# Nanobody interface variants against a DUF86 domain-containing protein

The target is a DUF86 domain-containing protein from Fusobacteriaceae.

Target sequence: MSRKWKLRVEDALQSIYYIQEDTKNMTYEDFEDNRLVRQAVERNLEIIGEALNRIPDDIQNKYPKIPWREIIGVRNFVIHQYFQVSQDIEWDIITNDLEGLKEGLIEIKNNELEE

Starting nanobody, numbered sequentially like the target: QVQLQESGGGLVQAGGSLTLSCAVSGLIDNIYLTGWFRQAPGKEREFVAAIRWARGSTYYTDSVKGRFTISRDNAKNTVFLQMNSLKPEDTAVYYCAARVLVKDRLTGQWDAAYYWGQGTQVTVSS

Predicted complex (target, then binder):
Amino acid sequence: MSRKWKLRVEDALQSIYYIQEDTKNMTYEDFEDNRLVRQAVERNLEIIGEALNRIPDDIQNKYPKIPWREIIGVRNFVIHQYFQVSQDIEWDIITNDLEGLKEGLIEIKNNELEE
Amino acid sequence: QVQLQESGGGLVQAGGSLTLSCAVSGLIDNIYLTGWFRQAPGKEREFVAAIRWARGSTYYTDSVKGRFTISRDNAKNTVFLQMNSLKPEDTAVYYCAARVLVKDRLTGQWDAAYYWGQGTQVTVSS
Repeated sequence: MSRKWKLRVEDALQSIYYIQEDTKNMTYEDFEDNRLVRQAVERNLEIIGEALNRIPDDIQNKYPKIPWREIIGVRNFVIHQYFQVSQDIEWDIITNDLEGLKEGLIEIKNNELEE
Repeated sequence: QVQLQESGGGLVQAGGSLTLSCAVSGLIDNIYLTGWFRQAPGKEREFVAAIRWARGSTYYTDSVKGRFTISRDNAKNTVFLQMNSLKPEDTAVYYCAARVLVKDRLTGQWDAAYYWGQGTQVTVSS
């Protein structure tokens, strides 16, 4: 049995790890002032959004505590109509959403992946 | 489809206050972000404020921080912009906007879509 989306869960977990490592010990003001970290976070948030978007709907529906729509939508934060506020939204996601998403993805990995 | 209807615009003196309202109707289950943009004559439309639909976190452009407050009444599906300490430079058409994920039936993936209201004029006189 093949789980094509198995790698998408792992991709998202890896990108969460990179974001959390890149931003640990930062304040919001440090994040505002560090363009290179913000660019890396933005890229990893896009990877997370793309990965979650490829997880099947029936799996998403089993785990409603994950804010699927909001995190999938984050891949559009770099589009030009929001880039004046994008770092505020990014910081909110980093500080308030990512740990819960990580826990939910680990649960999915443990419960839904047999290999 | 999502429909957005603004109200509350008008003429106000500098230092005054206005509350804009945006009634949100239609297929609201997939909204993830709502907010306000404004467009002054001869300028591009600019971001003013946004609120996450589920979590309720709020965001503001720097020029309105401390003066404007975005909020949402979940029971009425209404988004508000409380504008205090208004300045002539706040004069613009204010648009309500919603960011919605729409399922692409061919690919099975969620794609972003934008919905906009008609706009409401806010004029701040000296």

All structures and binding effects described here are computed predictions, not measurements.

## CDR3 beside target Gln81

D111E+Y114D appears to boost predicted binding over the starting design. In CDR3, Asp114 forms a hydrogen bond with target Gln81, which Tyr114 only rested against, while Glu111 gives up the salt bridge to target Arg75. Binder Tyr32 and Thr61 also gain hydrogen bonds. These polar contacts may outweigh the lost bridge, though neither replacement is tested alone. Both are carried forward in the running best.

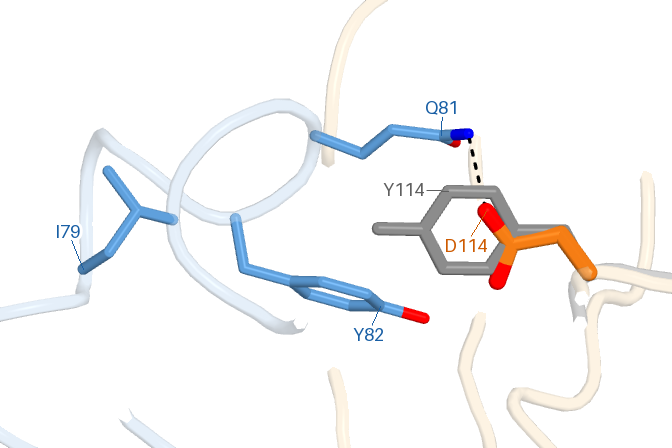
Y114D is shown with target Ile79, Gln81 and Tyr82, with the old side chain gray, the new one orange and target residues blue. In every panel, a dashed line is a polar contact in that particular model; the text follows the consensus of the predictions, so the two can differ.

## CDR1 and CDR2 along the target helices

The A54P+Y59H mutant is expected to bind less avidly than the running best. In CDR2, Pro54 still touches target Glu70 but lacks the backbone NH with which Ala54 can donate a hydrogen bond to it. His59 keeps the tyrosine's contacts with target Val85, Asp88, Ile89 and Asp92, without its hydrogen bond to Asp92. The lost backbone bond or the smaller ring could be responsible.

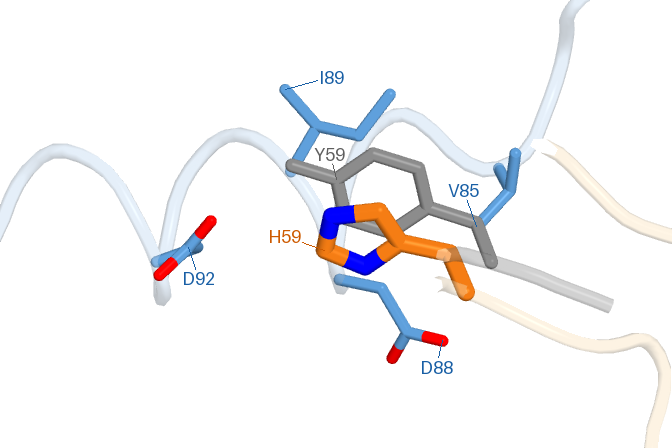
Y59H is shown with target Val85, Asp88, Ile89 and Asp92.

When R52V+D114T is applied, predicted binding weakens sharply. Arg52 in CDR2 forms salt bridges with target Glu70, Asp92 and Asp97, whereas the short, uncharged Val52 only touches Glu70. Thr114 also loses the hydrogen bond to target Gln81. Leaving the acidic cluster without this positive partner is a likely cost, although binder Arg55 gains a bridge to Asp92.

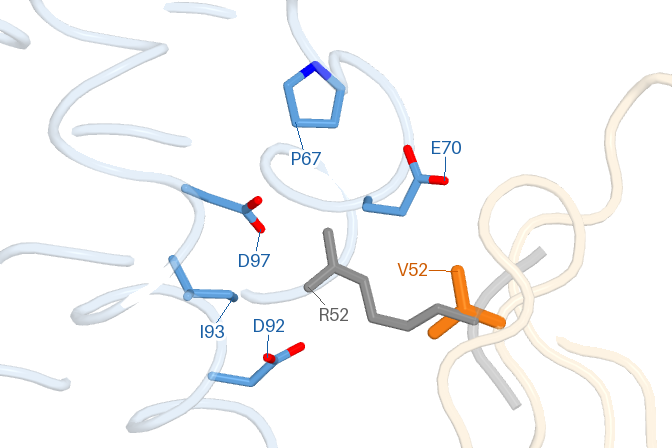
R52V is shown with target Glu70, Asp92, Ile93 and Asp97.

Y32D+S57Q amounts to a predicted downgrade to binding. Tyr32 in CDR1 lies against target Glu70 and Gly73 and hydrogen-bonds to the Gly73 backbone, while Asp32 only grazes Glu70 and Phe77. In CDR2, Gln57 loses the serine's hydrogen bond to target Asp92. Binder Arg52 loses its salt bridges too, so the added negative charge or the longer Gln57 may disturb the pairing around the acidic cluster.

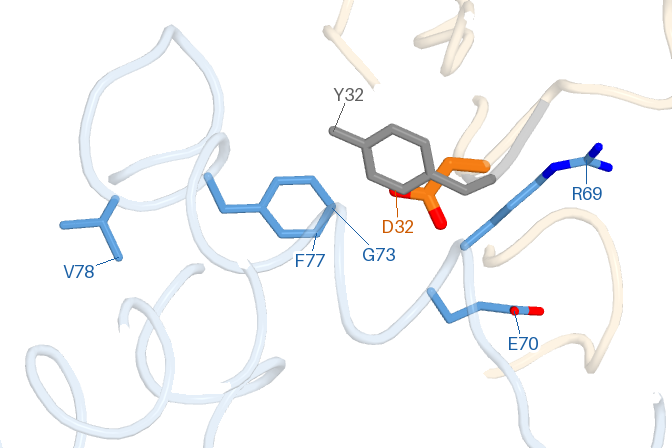
Y32D is shown with target Arg69, Glu70, Gly73 and Phe77.

The L33E+Y59V variant is predicted to leave the nanobody far less able to bind. In CDR1, Glu33 meets target Phe77 in place of Leu33's partner, Tyr82. Val59 leaves the surface formed by target Val85, Asp88, Ile89 and Asp92 for Ser86, and the binder shifts position. A charge among aromatic residues and the loss of a broad ring are both plausible causes.

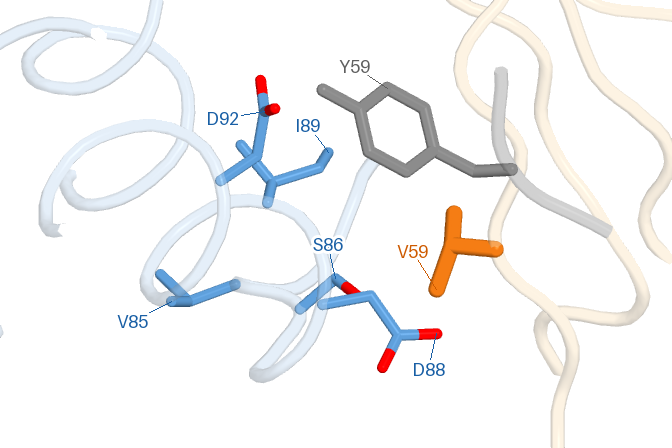
Y59V is shown with target Val85, Ser86, Asp88, Ile89 and Asp92.

Versus the running best, Y59W+L101V is predicted to be about as good a binder. Trp59 covers the same target residues as tyrosine without hydrogen-bonding to Asp92, which suggests that a large aromatic face matters more than the hydroxyl. In CDR3, Val101 keeps the leucine's contact with target Arg69 but no longer reaches Ile72. Neither replacement is carried forward.

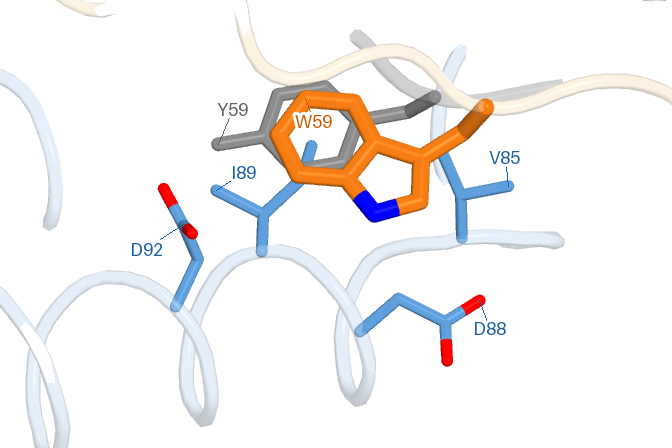
Y59W is shown with target Val85, Asp88, Ile89 and Asp92.

In the models, Y32I+Q109E appears to be neutral for binding. Ile32 sits against target Arg69, Glu70 and Gly73 but lacks the tyrosine's hydrogen bond. In CDR3, Gln109 only brushes target Asn53 and Arg54, whereas Glu109 settles against Asn53 and forms a salt bridge with Arg54. Gains and losses may cancel, and the running best is unchanged.

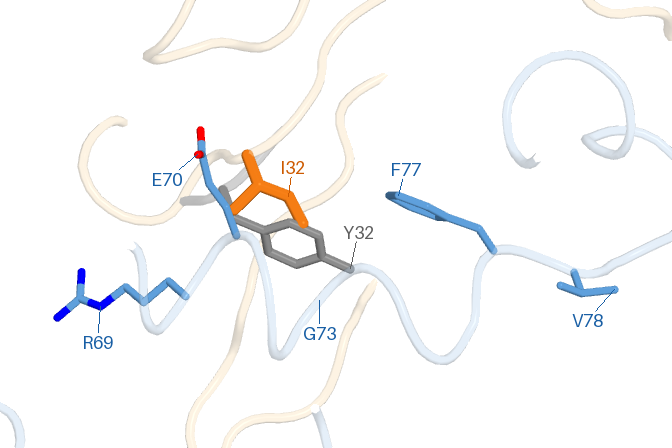
Y32I is shown with target Arg69, Glu70, Gly73 and Phe77.

The S57N+Y59R mutant is expected to bind far less avidly than the running best. Asn57 loses the hydrogen bond to target Asp92 and only skims that residue and Asp88. Despite these nearby acids, Arg59 ends up against target Ser86 as the binder moves. The shift resembles that in the Val59 variant, suggesting that a ring at position 59 helps hold the nanobody in place.

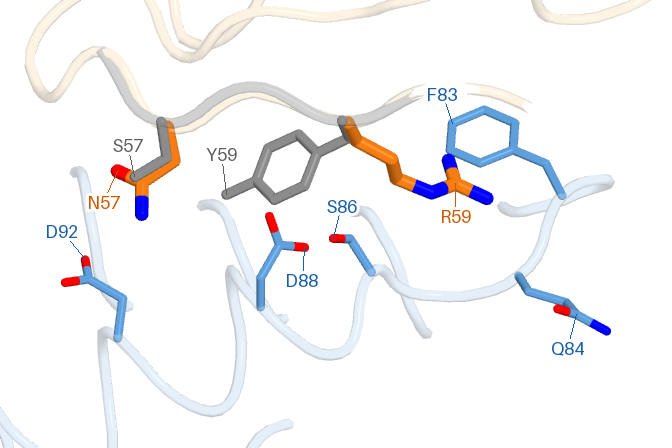
Y59R and S57N are shown with target Ser86, Asp88 and Asp92, with the old binder laid onto the new pose.

With R52N+A54D applied, modelled binding weakens greatly. Asn52 loses the salt bridges to target Glu70, Asp92 and Asp97 and has little contact left. Asp54 trades a backbone hydrogen bond to Glu70 for a salt bridge with target Arg69. Together they make CDR2 more negative opposite an acidic surface, which the new bridge apparently cannot offset.

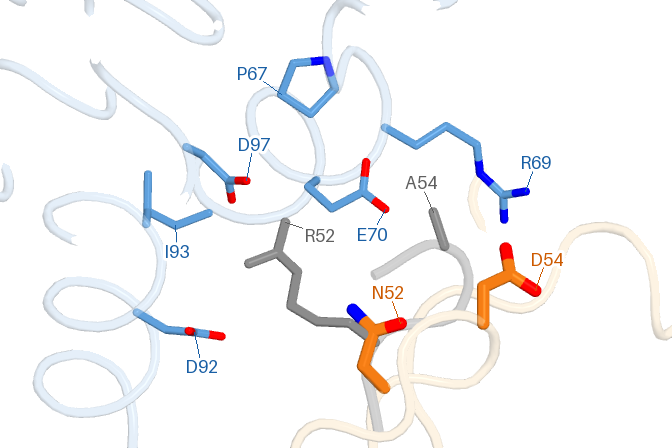
R52N and A54D are shown with target Arg69, Glu70, Asp92 and Asp97.

## CDR3 from target Asn53 to Tyr82

L101W+D114N represents a large predicted downgrade to binding. Trp101 adds target Gly73 to the leucine's contacts with Arg69 and Ile72. Asn114 loses the hydrogen bond to target Gln81, as Thr114 did, and binder Leu33 and Phe37 lose contact with target Tyr82 and Gln81, respectively. The bulky ring may unsettle the fit, or position 114 may need its carboxylate.

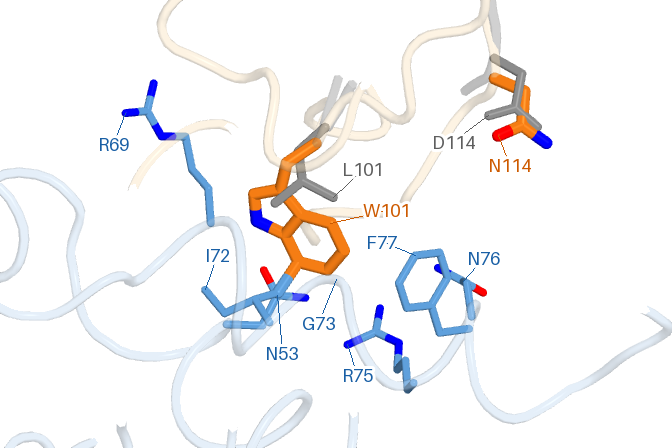
L101W and D114N are shown with target Arg69, Ile72, Gly73 and Asn76.

The N30A+L101M variant is predicted to leave the binder less able to bind the target. CDR1 position 30 makes only marginal contact with target Arg69 before and after. Met101 keeps target Arg69 and Ile72 and adds Gly73, while binder Asp114 loses its hydrogen bond to target Gln81. The contacts at the replaced positions do not explain the decline.

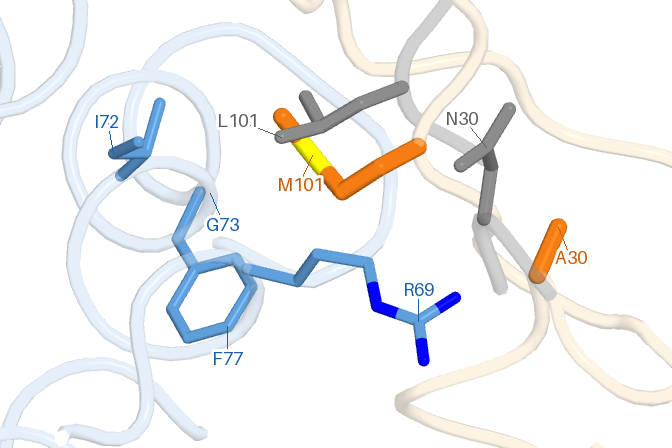
L101M and N30A are shown with target Arg69, Ile72 and Gly73.

Against the running best, R99K+Q109L is predicted to be the stronger binder. In CDR3, Lys99 lies against target Tyr82 as arginine did. Leu109 fits against target Asn53 and Arg54, which glutamine hardly reached, and neighboring binder Trp110 gains a hydrogen bond to target Asp57. Closer seating of this loop may explain the gain, although the replacements are not separated. Both are carried forward in the new running best.

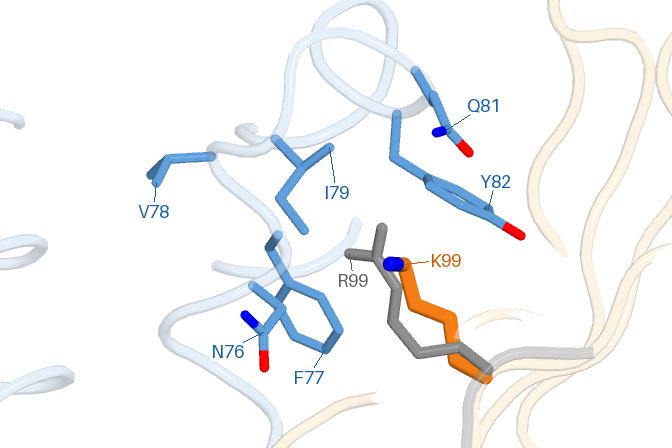
R99K is shown with target Asn76, Phe77, Gln81 and Tyr82.

## CDR1 around target Gly73 and Phe77

In the models, Y32W+L33I appears to compromise binding. Tyr32 now contacts target Arg69, Glu70, Gly73 and Phe77. Trp32 extends to target Val74 and Ile89 and hydrogen-bonds to the backbone of Arg69 and Glu70. However, Ile33 moves from target Phe77 and Tyr82 to Phe83, and framework Phe37 and Phe47 lose target Gln81 and Tyr82, respectively. This rearrangement may cost more than the larger ring supplies.

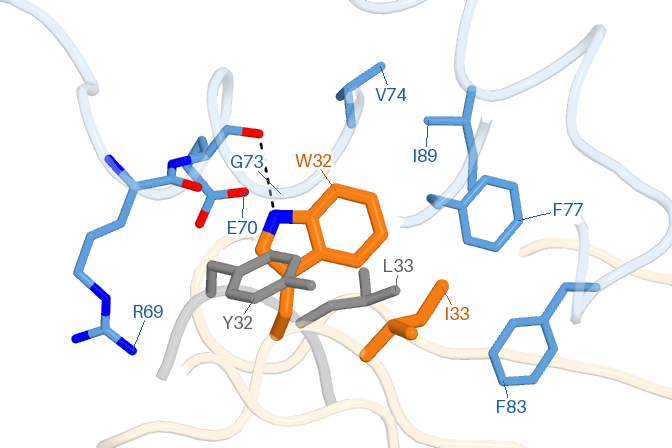
Y32W and L33I are shown with target Arg69, Glu70, Gly73, Phe77 and Phe83.

The Y32W+R105S mutant is expected to bind less avidly than the running best. Trp32 makes the same expanded contacts, while CDR3 position 105 has no stable target contact as arginine or serine. Binder Leu33 again loses target Tyr82, and Phe37 loses Gln81. The repeated pattern points to tryptophan's bulk disturbing the neighboring interface, though Y32W is never tested alone.

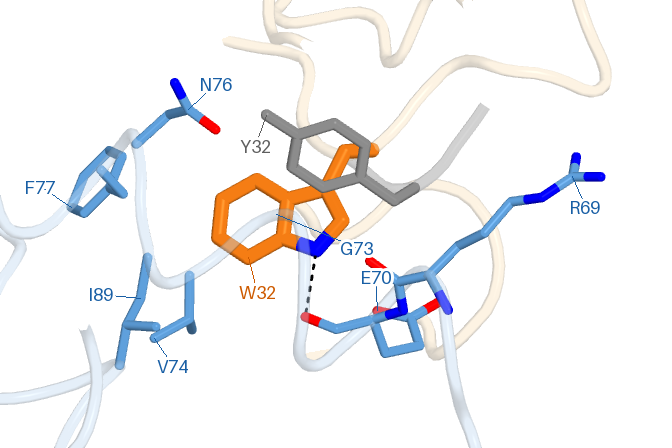
Y32W is shown with target Arg69, Glu70, Gly73, Val74, Phe77 and Ile89.

## CDR2 and CDR3 at target Ile89 and Ile72

When Y59R+L101Y is applied, predicted binding weakens sharply. The variant replaces the ring over target Val85, Asp88, Ile89 and Asp92 and enlarges the side chain facing target Arg69 and Ile72. The complex is too uncertain for new contacts to be assigned. The outcome agrees with the earlier Arg59 and Trp101 variants but cannot be attributed to either position.

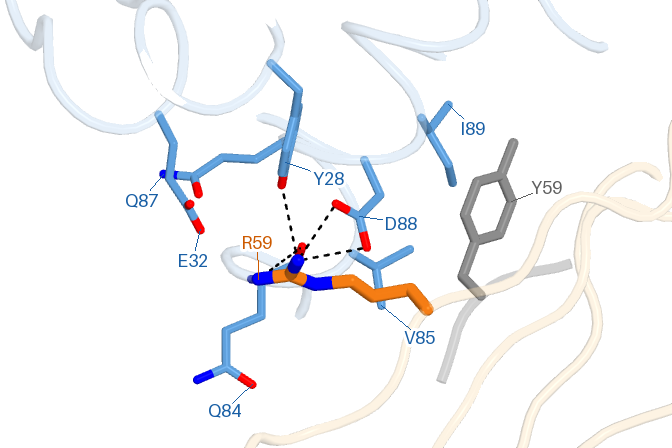
Y59R is shown with target Gln84, Val85, Asp88 and Ile89.

## The resulting complex

The best design overall carries R99K+Q109L+D111E+Y114D, all in CDR3. It is predicted to bind far better than the starting nanobody, and its modelled interface is moderately confident.

Final sequence: QVQLQESGGGLVQAGGSLTLSCAVSGLIDNIYLTGWFRQAPGKEREFVAAIRWARGSTYYTDSVKGRFTISRDNAKNTVFLQMNSLKPEDTAVYYCAAKVLVKDRLTGLWEAADYWGQGTQVTVSS

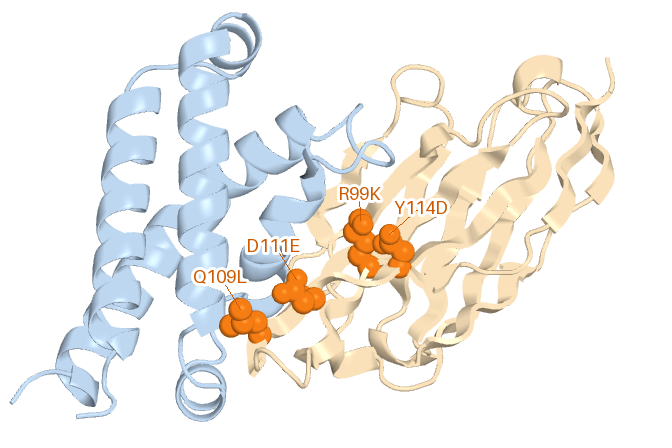
The final complex is shown with the target pale blue, the binder pale orange and the side chains that differ from the start as orange spheres.

## What the target wants from a binder

Because every variant pairs replacements, preferences at single positions are inferences. At the target's acidic cluster of Glu70, Asp92 and Asp97, the predictions favor a positively charged CDR2 with Arg52 and Arg55. They also favor the small Ser57 and Ala54, which hydrogen-bond to target Asp92 and Glu70, respectively. Position 59 appears to need a large aromatic ring, tyrosine or tryptophan, over target Val85 and Ile89.

Binder Leu33, Phe37 and Phe47 supply nonpolar contact around target Tyr82. Position 32 suits tyrosine and may tolerate isoleucine. In CDR3, the predictions favor leucine or valine at 101 beside target Arg69, and Leu109 with Lys99, alongside the retained Trp110. Asp114 with Glu111 is also favored, although the hydrogen bond to target Gln81 is not evident in the final model.

The predictions argue against removing the charge at 52, placing valine or arginine at 59, adding acidic residues at 32, 33 or 54, and enlarging positions 32 or 101. Variants with those larger side chains can touch more of the target and still have weaker predicted binding, so an added contact appears useful only when the rest of the interface stays seated.